# Changing a nanobody against a PH domain-containing protein

The target is a PH domain-containing protein from Euteleostomi: MISQDESKSRPMMELRERLQPEVAELIRQQRLSRLCEGTCFRKSAARRRQDKFWYCRLSPNHKVLHYGDVEEFSQGQIPHDSLQEKLTVADIKALITGKDCPHMKEKGALRQNKDMLDLAFSILYESDEYLNFIAPDKHEYCIWTDGLNALLGKEMTSELTKSDMDTLVTMEIKLRLLDLENIQIPEAPPPIPKEPSNYDFVYDYTHCNLNC

The starting nanobody, numbered sequentially rather than by an antibody scheme: QVQLVESGGGSVQAGGSLRLSCAASGNTDSIRAMGWFRQGPGKEREGVASINLKSGRIYYTDSVKGRFTISQDNAKNTIYLQMNSLKPEDTAMYFCAGGKIPEVGRFDPEDADYWGRGTQVTVSS

Folding the sequences together gives this model.
Amino acid sequence: MISQDESKSRPMMELRERLQPEVAELIRQQRLSRLCEGTCFRKSAARRRQDKFWYCRLSPNHKVLHYGDVEEFSQGQIPHDSLQEKLTVADIKALITGKDCPHMKEKGALRQNKDMLDLAFSILYESDEYLNFIAPDKHEYCIWTDGLNALLGKEMTSELTKSDMDTLVTMEIKLRLLDLENIQIPEAPPPIPKEPSNYDFVYDYTHCNLNC
Amino acid sequence: QVQLVESGGGSVQAGGSLRLSCAASGNTDSIRAMGWFRQGPGKEREGVASINLKSGRIYYTDSVKGRFTISQDNAKNTIYLQMNSLKPEDTAMYFCAGGKIPEVGRFDPEDADYWGRGTQVTVSS
């Protein structure tokens, strides 16, 4: 239906640039919503003996991070009163990632497992204190670093955001081109060659399946 | 080299008081938090109280809240544990530990880089 050459033409590239701020705001809101659900993190320690866990979530008004110890891994549904620690978002000075994180600079923290560097981030806040994180996987790393950058008024630069941006902008362009080709809305004729996938413009990047 | 030396242990009757001290010596720049742990006969070592040496933020385990008070003297690189209203259940070897600031308020054994040798506290009924 729509060729890749048309999608890369000068007018299409200008449309892509105009759509990016709108799509970026949708992604930003999704990231903040995911932070409000919270994530179970492992405690970082110089010597790992036994997995210990803590949970962190953003308040619905986006002003406070709530966190605390949990006895075992949890996939959400943490009682509110079990998260007794707070960090005011306004007190956050910086997001630190990778080798610059204090917990990555300690002896023994990198016991031949370089994957921890790709999952490590820290929050620097007032009084030069740090809250240190190791994400459970790359997806949660991207969610949290994007969400923290969003709270700090900075661009979201994760690989997940780049993928979401490309997917959502491309889908919107295809829908606009389809609307131009189909001025009248008849019942669709059967000559469409292959049944594609579902077609979803909501902030659900797992359902971008318009293939022809 | 960092050394942690506990003192102030001993025997006391139930309801009595003791004050533990832990002095840190050597290159203490890497110590950002300190705390007290205890280990009773046949039990695992458990956290009792901890303090963030810069902010002064304090944590207590529930069984000692209201009875024990942790404090610090930064000029002497020393922390204290004032133990009041002692119970026989408080009988344990008490250890001082020092290390990094934990991700949450509780200072766990995994946060400790340095340990003292311990001081015995015995509470008789």

All structures and binding effects here are computed, not measured, and may be mistaken.

## Round 1: D108E

D108E lengthens an acidic side chain in the binder's CDR3 loop, and the variant ranks about the same as the starting design, which remains the parent. Asp108 forms salt bridges with target Lys43 and Lys52. Glutamate keeps the Lys52 bridge, loses Lys43 and approaches the target's like-charged Asp69, so the extra reach seems to offer nothing.

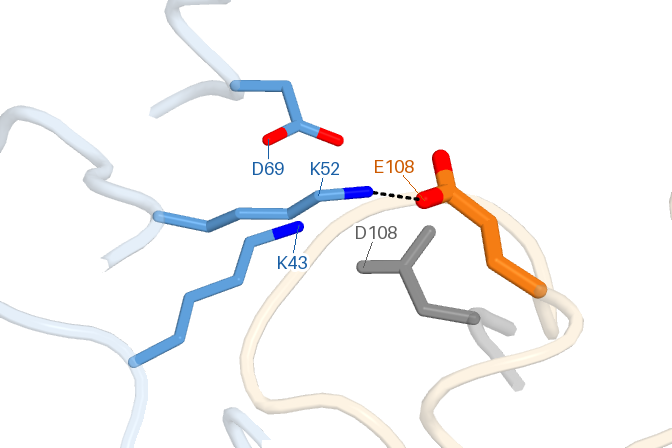
D108E beside target Lys43, Lys52 and Asp69, with the old side chain gray, the new one orange and target residues blue. The close-ups each come from a single predicted structure, whose polar contacts are dashed; the text follows the consensus of the predictions, so the two can differ.

## Round 2: S55Y and A112S

With S55Y in CDR2 and A112S in CDR3, predicted binding is weaker. In the parent, Ser55 hydrogen-bonds to target Glu129, and the Ala112 backbone to target Arg47. The variant cannot be placed reliably. A bulky ring may fit poorly where serine sat, but neither change can be blamed alone.

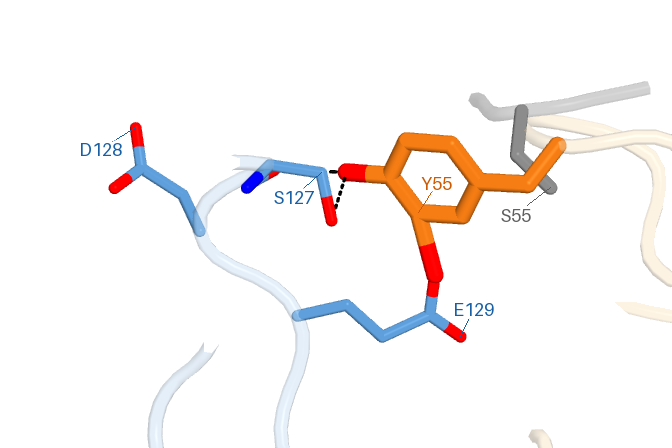
S55Y with target Ser127, Asp128 and Glu129.

## Round 3: D108S

D108S, in CDR3, makes a poorer predicted binder. Serine cannot form aspartate's salt bridges to target Lys43 and Lys52, and no dependable pose emerges. Since glutamate is tolerated here, the negative charge probably matters more than the exact length.

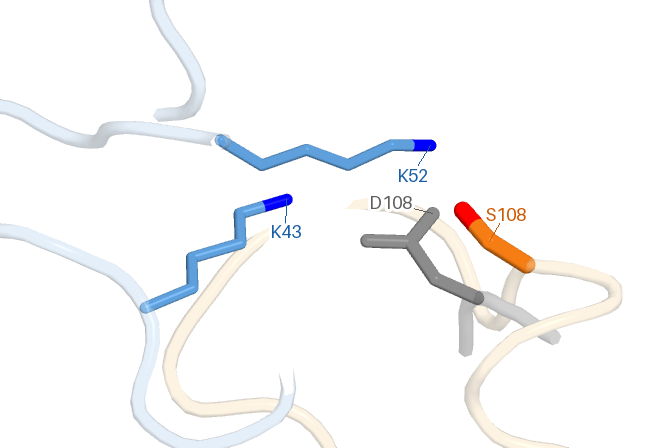
D108S with target Lys43 and Lys52.

## Round 4: K100R

The CDR3 change K100R leaves the ranking essentially unchanged and is not kept. Lys100 rests against target Glu106. Arginine preserves the positive charge beside that acid, which may explain the tie, though its own contacts are uncertain.

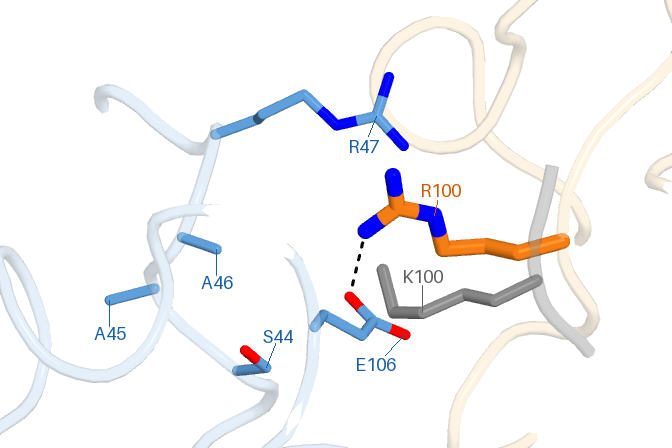
K100R near target Ser44, Arg47 and Glu106.

## Round 5: V104Q and P109V

Together, V104Q and P109V in CDR3 rank about level with the parent, which stays. Val104 lies against target Lys43, Trp54, Tyr67, Gly68 and Asp69. Glutamine still meets the aromatic rings, reaches target Leu131, and hydrogen-bonds to Asp69 and, through its backbone, Tyr67. Neither proline nor valine at 109 makes lasting contact. New hydrogen bonds need not bring a net gain, perhaps because polar groups must shed water to form them.

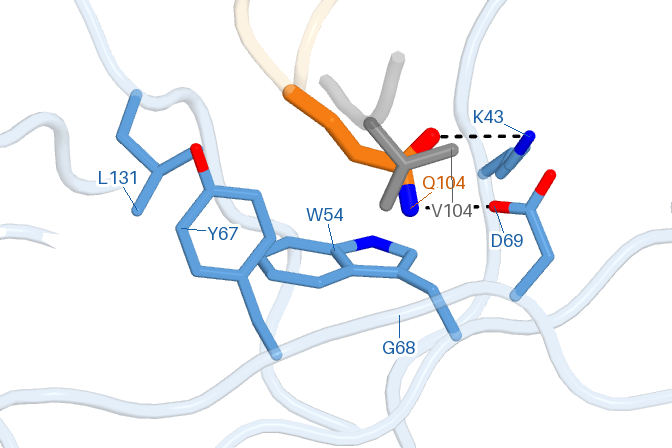
V104Q among target Lys43, Trp54, Tyr67, Asp69 and Leu131.

## Round 6: E103N

E103N shortens and neutralizes a CDR3 side chain, and predicted binding is stronger. Glu103 touches target Lys43, Ser44 and Asn132 and hydrogen-bonds to Ser44, whereas asparagine has no steady partner. Its neighbors gain instead: the backbones of binder Val104 and Arg106 hydrogen-bond to target Lys43, and binder Ile101 meets target Glu106. The smaller residue may let the loop settle more closely. This variant becomes the parent.

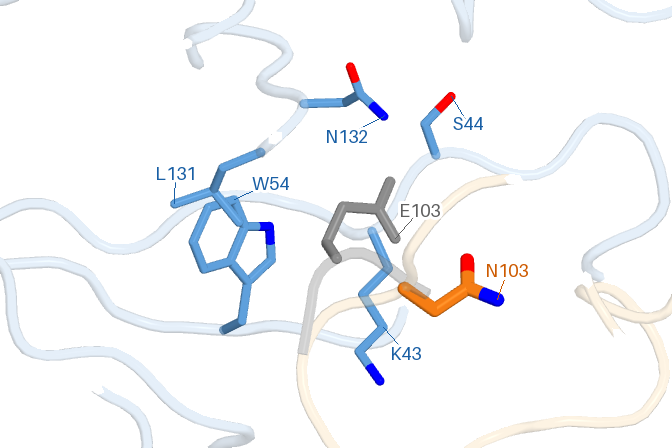
E103N with target Lys43, Ser44 and Asn132.

## Round 7: V104L

After V104L in CDR3, the design is far less likely to bind, by the model. The parent's valine nestles against target Trp54, Tyr67 and Leu131 while its backbone bonds to Lys43. The leucine variant has no trustworthy pose. Glutamate is tolerated in round 5, albeit in another background, so leucine's branched shape is a likelier problem than length alone.

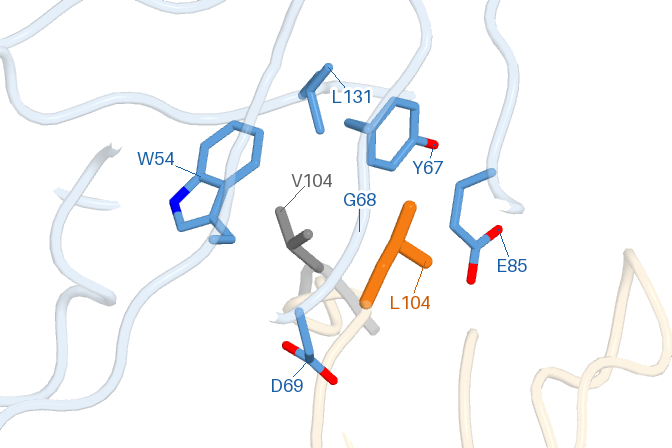
V104L laid onto the parent's pose, with target Trp54, Tyr67 and Leu131.

## Round 8: P102D and D113R

The CDR3 pair P102D and D113R ranks far worse. Pro102 only grazes target Tyr130 and Asn132, Asp113 has no consistent partner, and the variant's placement is uncertain, so contacts explain little. Losing proline's rigidity or reversing a charge could disturb the loop, but the effects cannot be separated.

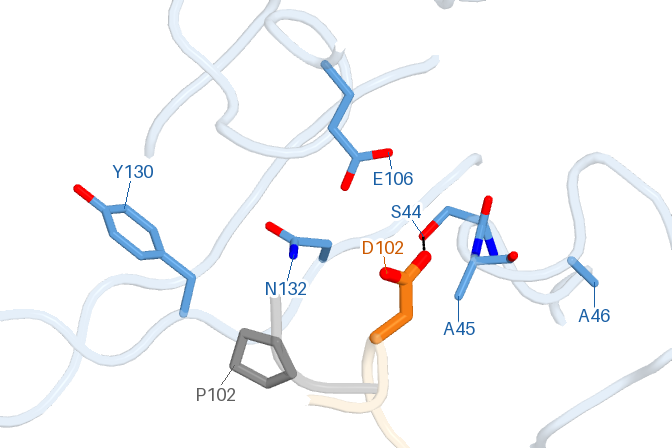
P102D near target Glu106, Tyr130 and Asn132.

## Round 9: E110K

E110K reverses a CDR3 charge, and predicted binding is much weaker. Glu110 lies along target Arg48, with its backbone hydrogen-bonded to target Arg47. No convincing complex is modelled for the variant, plausibly because these arginines repel the lysine.

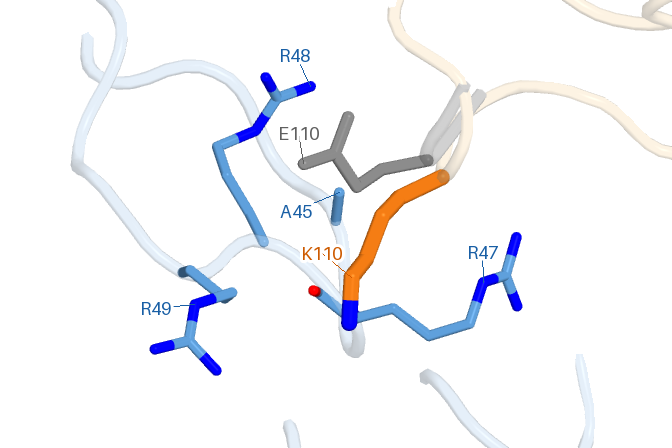
E110K laid onto the parent's pose, with target Arg47, Arg48 and Arg49.

## Round 10: D111W

One position further along CDR3, D111W ranks worse. Asp111 forms a salt bridge with target Arg48, which a neutral indole ring cannot reproduce. That loss is the likely cost, although the tryptophan's position is unresolved.

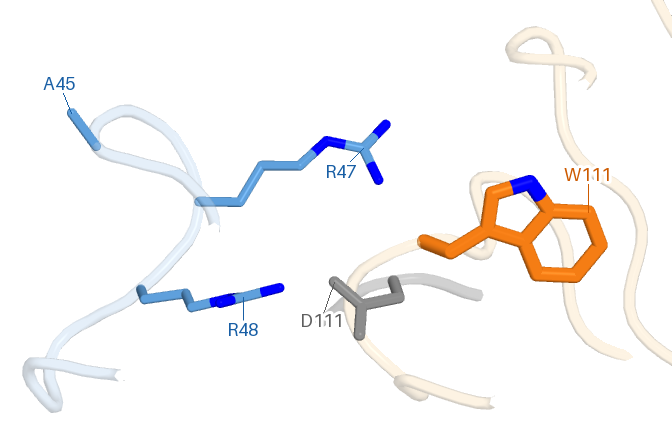
D111W with target Ala45, Arg47 and Arg48.

## Round 11: D111G

At the same site, D111G gives a far poorer predicted binder. Again the charge that pairs with target Arg48 is gone and the pose is uncertain. That both a large and a tiny replacement suffer points to charge rather than size. Glycine may also loosen the loop, which could explain its larger drop.

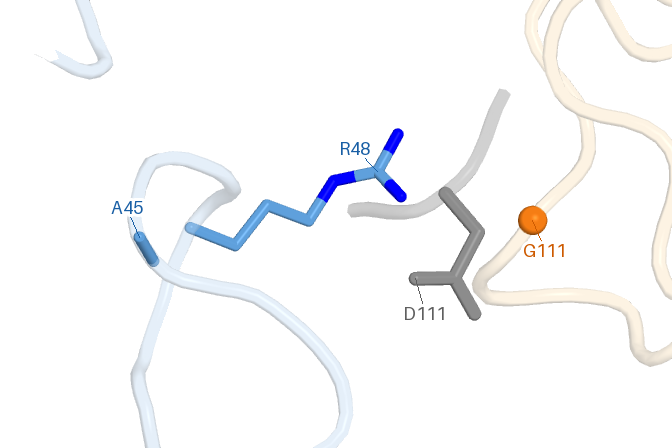
D111G with target Ala45 and Arg48.

## Round 12: R57K and V104P

Combining R57K in CDR2 with V104P in CDR3 yields a better predicted binder, and both changes carry forward. Arg57 only brushes target Gln84 and Glu85, while lysine packs against Glu85. Pro104 retains valine's contacts with target Trp54, Tyr67 and Leu131 and the backbone bond to Lys43. Next door, binder Asn103 gains contact with target Lys43 and a hydrogen bond to the Ser44 backbone. Proline may hold the loop in a suitable shape, but either change could supply the gain.

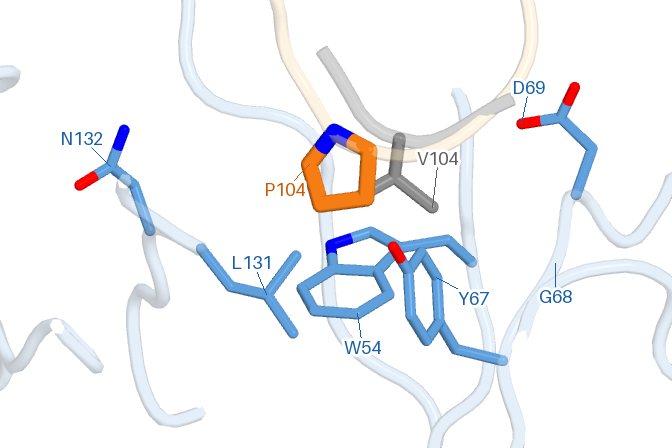
V104P among target Trp54, Tyr67 and Leu131.

## Round 13: N103E

N103E restores the original CDR3 glutamate, and the design is less likely to bind, by the model. Glutamate keeps a hydrogen bond to target Ser44, but loses asparagine's bond to that residue's backbone and its contact with target Lys43. The backbone bond from binder Arg106 to Lys43 also disappears. As in round 6, glutamate here seems to hinder its neighbors.

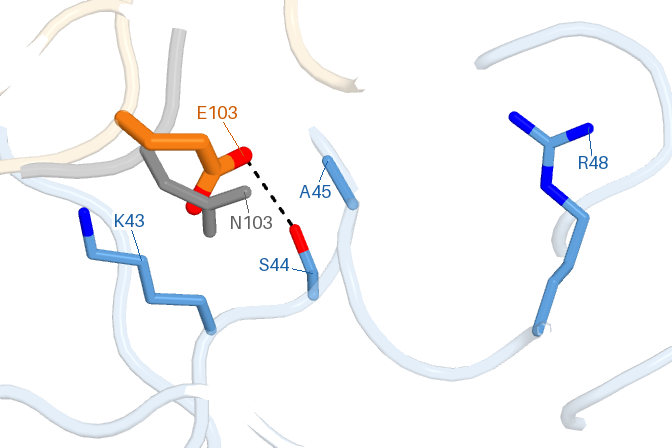
N103E with target Lys43, Ser44 and Arg48.

## Round 14: K54N

Predicted binding is weaker with K54N in CDR2. Lys54 lies against target Glu129, and asparagine hydrogen-bonds to it instead. Elsewhere, contacts are traded, with binder Ile101 leaving target Pro102 and His103. A long, positive side chain may suit this acidic patch better than a short, neutral one.

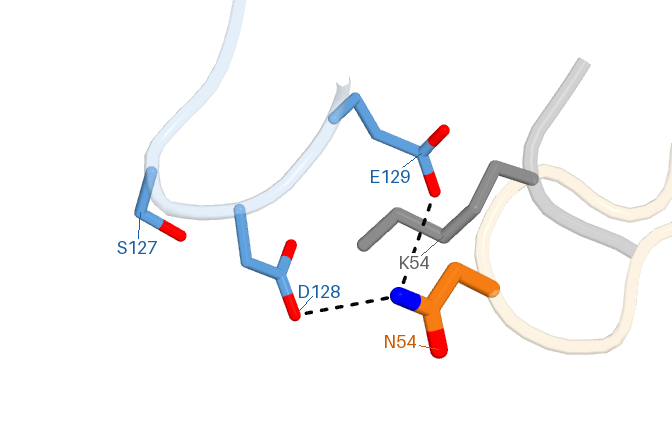
K54N with target Ser127, Asp128 and Glu129.

## Round 15: A112W

A112W, in CDR3, ranks far worse. Alanine lightly touches target Arg47, yet the much larger tryptophan finds no stable contact. The binder shifts, pulling its Lys54 from target Glu129 and its Lys57 and Tyr59 from target Glu85. New hydrogen bonds to Glu129 apparently do not compensate. The original pose may have no room for the ring.

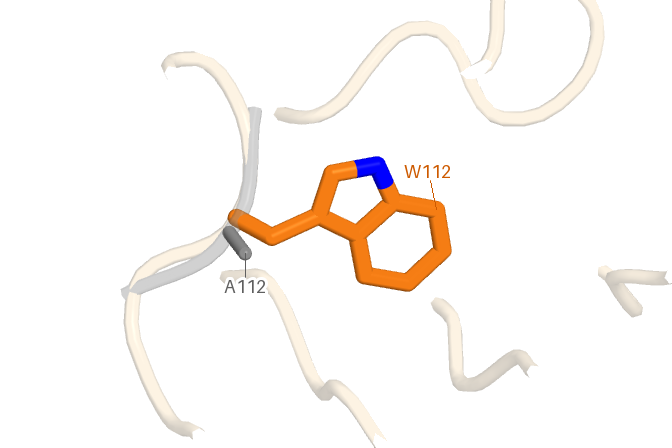
A112W, with the parent laid onto the variant's pose.

## Round 16: N103S

With N103S in CDR3, the design is more likely to bind, by the model, and becomes the parent. Serine keeps the contact with target Lys43 and the bond to the Ser44 backbone, while exchanging a hydrogen bond to the Ser44 side chain for one to target Arg48. Across glutamate, asparagine and serine, the trend suggests a preference for small, uncharged polar residues.

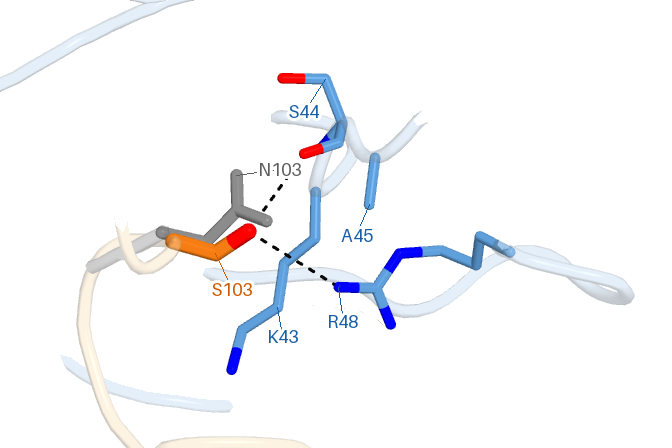
N103S with target Lys43, Ser44 and Arg48.

## Round 17: Y59P

Y59P, at the end of CDR2, ranks better and is kept. Tyrosine hydrogen-bonds to target Glu85, which proline scarcely reaches. However, binder Asn52 now packs against and hydrogen-bonds to target Glu129, and binder Lys57 bonds to the backbone of target Lys86. Some CDR3 contacts lapse, including the bond from Ser103 to target Arg48. The benefit is probably indirect, arising from how CDR2 sits.

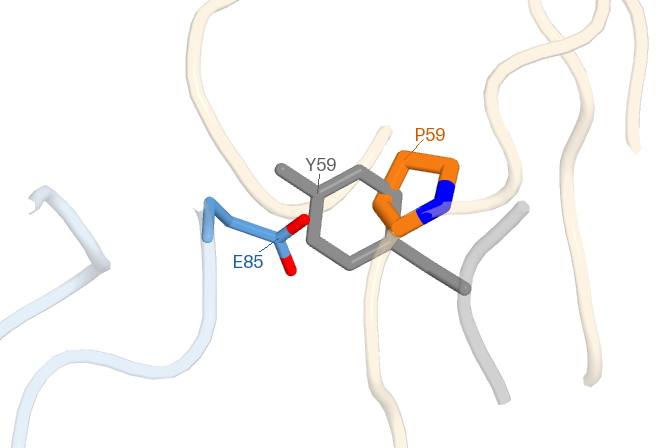
Y59P beside target Glu85, with the parent laid onto the variant's pose.

## The final design

The best design overall carries R57K, Y59P, E103S and V104P. It ranks far better than the start, and its interface is modelled with confidence.

Its sequence: QVQLVESGGGSVQAGGSLRLSCAASGNTDSIRAMGWFRQGPGKEREGVASINLKSGKIPYTDSVKGRFTISQDNAKNTIYLQMNSLKPEDTAMYFCAGGKIPSPGRFDPEDADYWGRGTQVTVSS

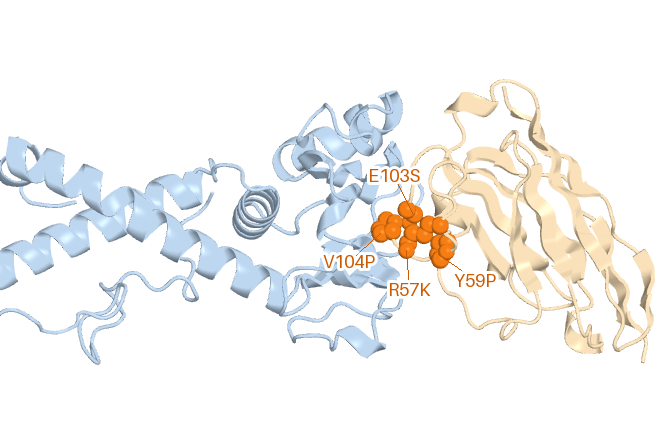
The final complex, with the target pale blue, the binder pale orange and side chains that differ from the start as orange spheres.

## What this target wants from a binder

The predictions favor an acidic CDR3 stretch facing target Lys43, Arg47, Arg48 and Lys52. In the final design, binder Asp108, Glu110, Asp111 and Asp113 all form salt bridges there. Avoid removing the charge at 108 or 111, or reversing it at 110.

Earlier in that loop, they favor a small, neutral polar residue at 103, with serine the best tried. Position 104 covers target Trp54 and Tyr67, where compact proline or valine fits and leucine fares badly. Keep binder 112 small, and avoid combining P102D with D113R.

CDR2 meets the target's acidic Glu85, Asp128 and Glu129. Here the predictions favor lysine at 54 and proline at 59. Lys57 also belongs to the best design, though its contribution is never separated from that of Pro104. In both loops, judge a side chain partly by its neighbors, since giving up a direct hydrogen bond can accompany stronger predicted binding when nearby residues gain contacts.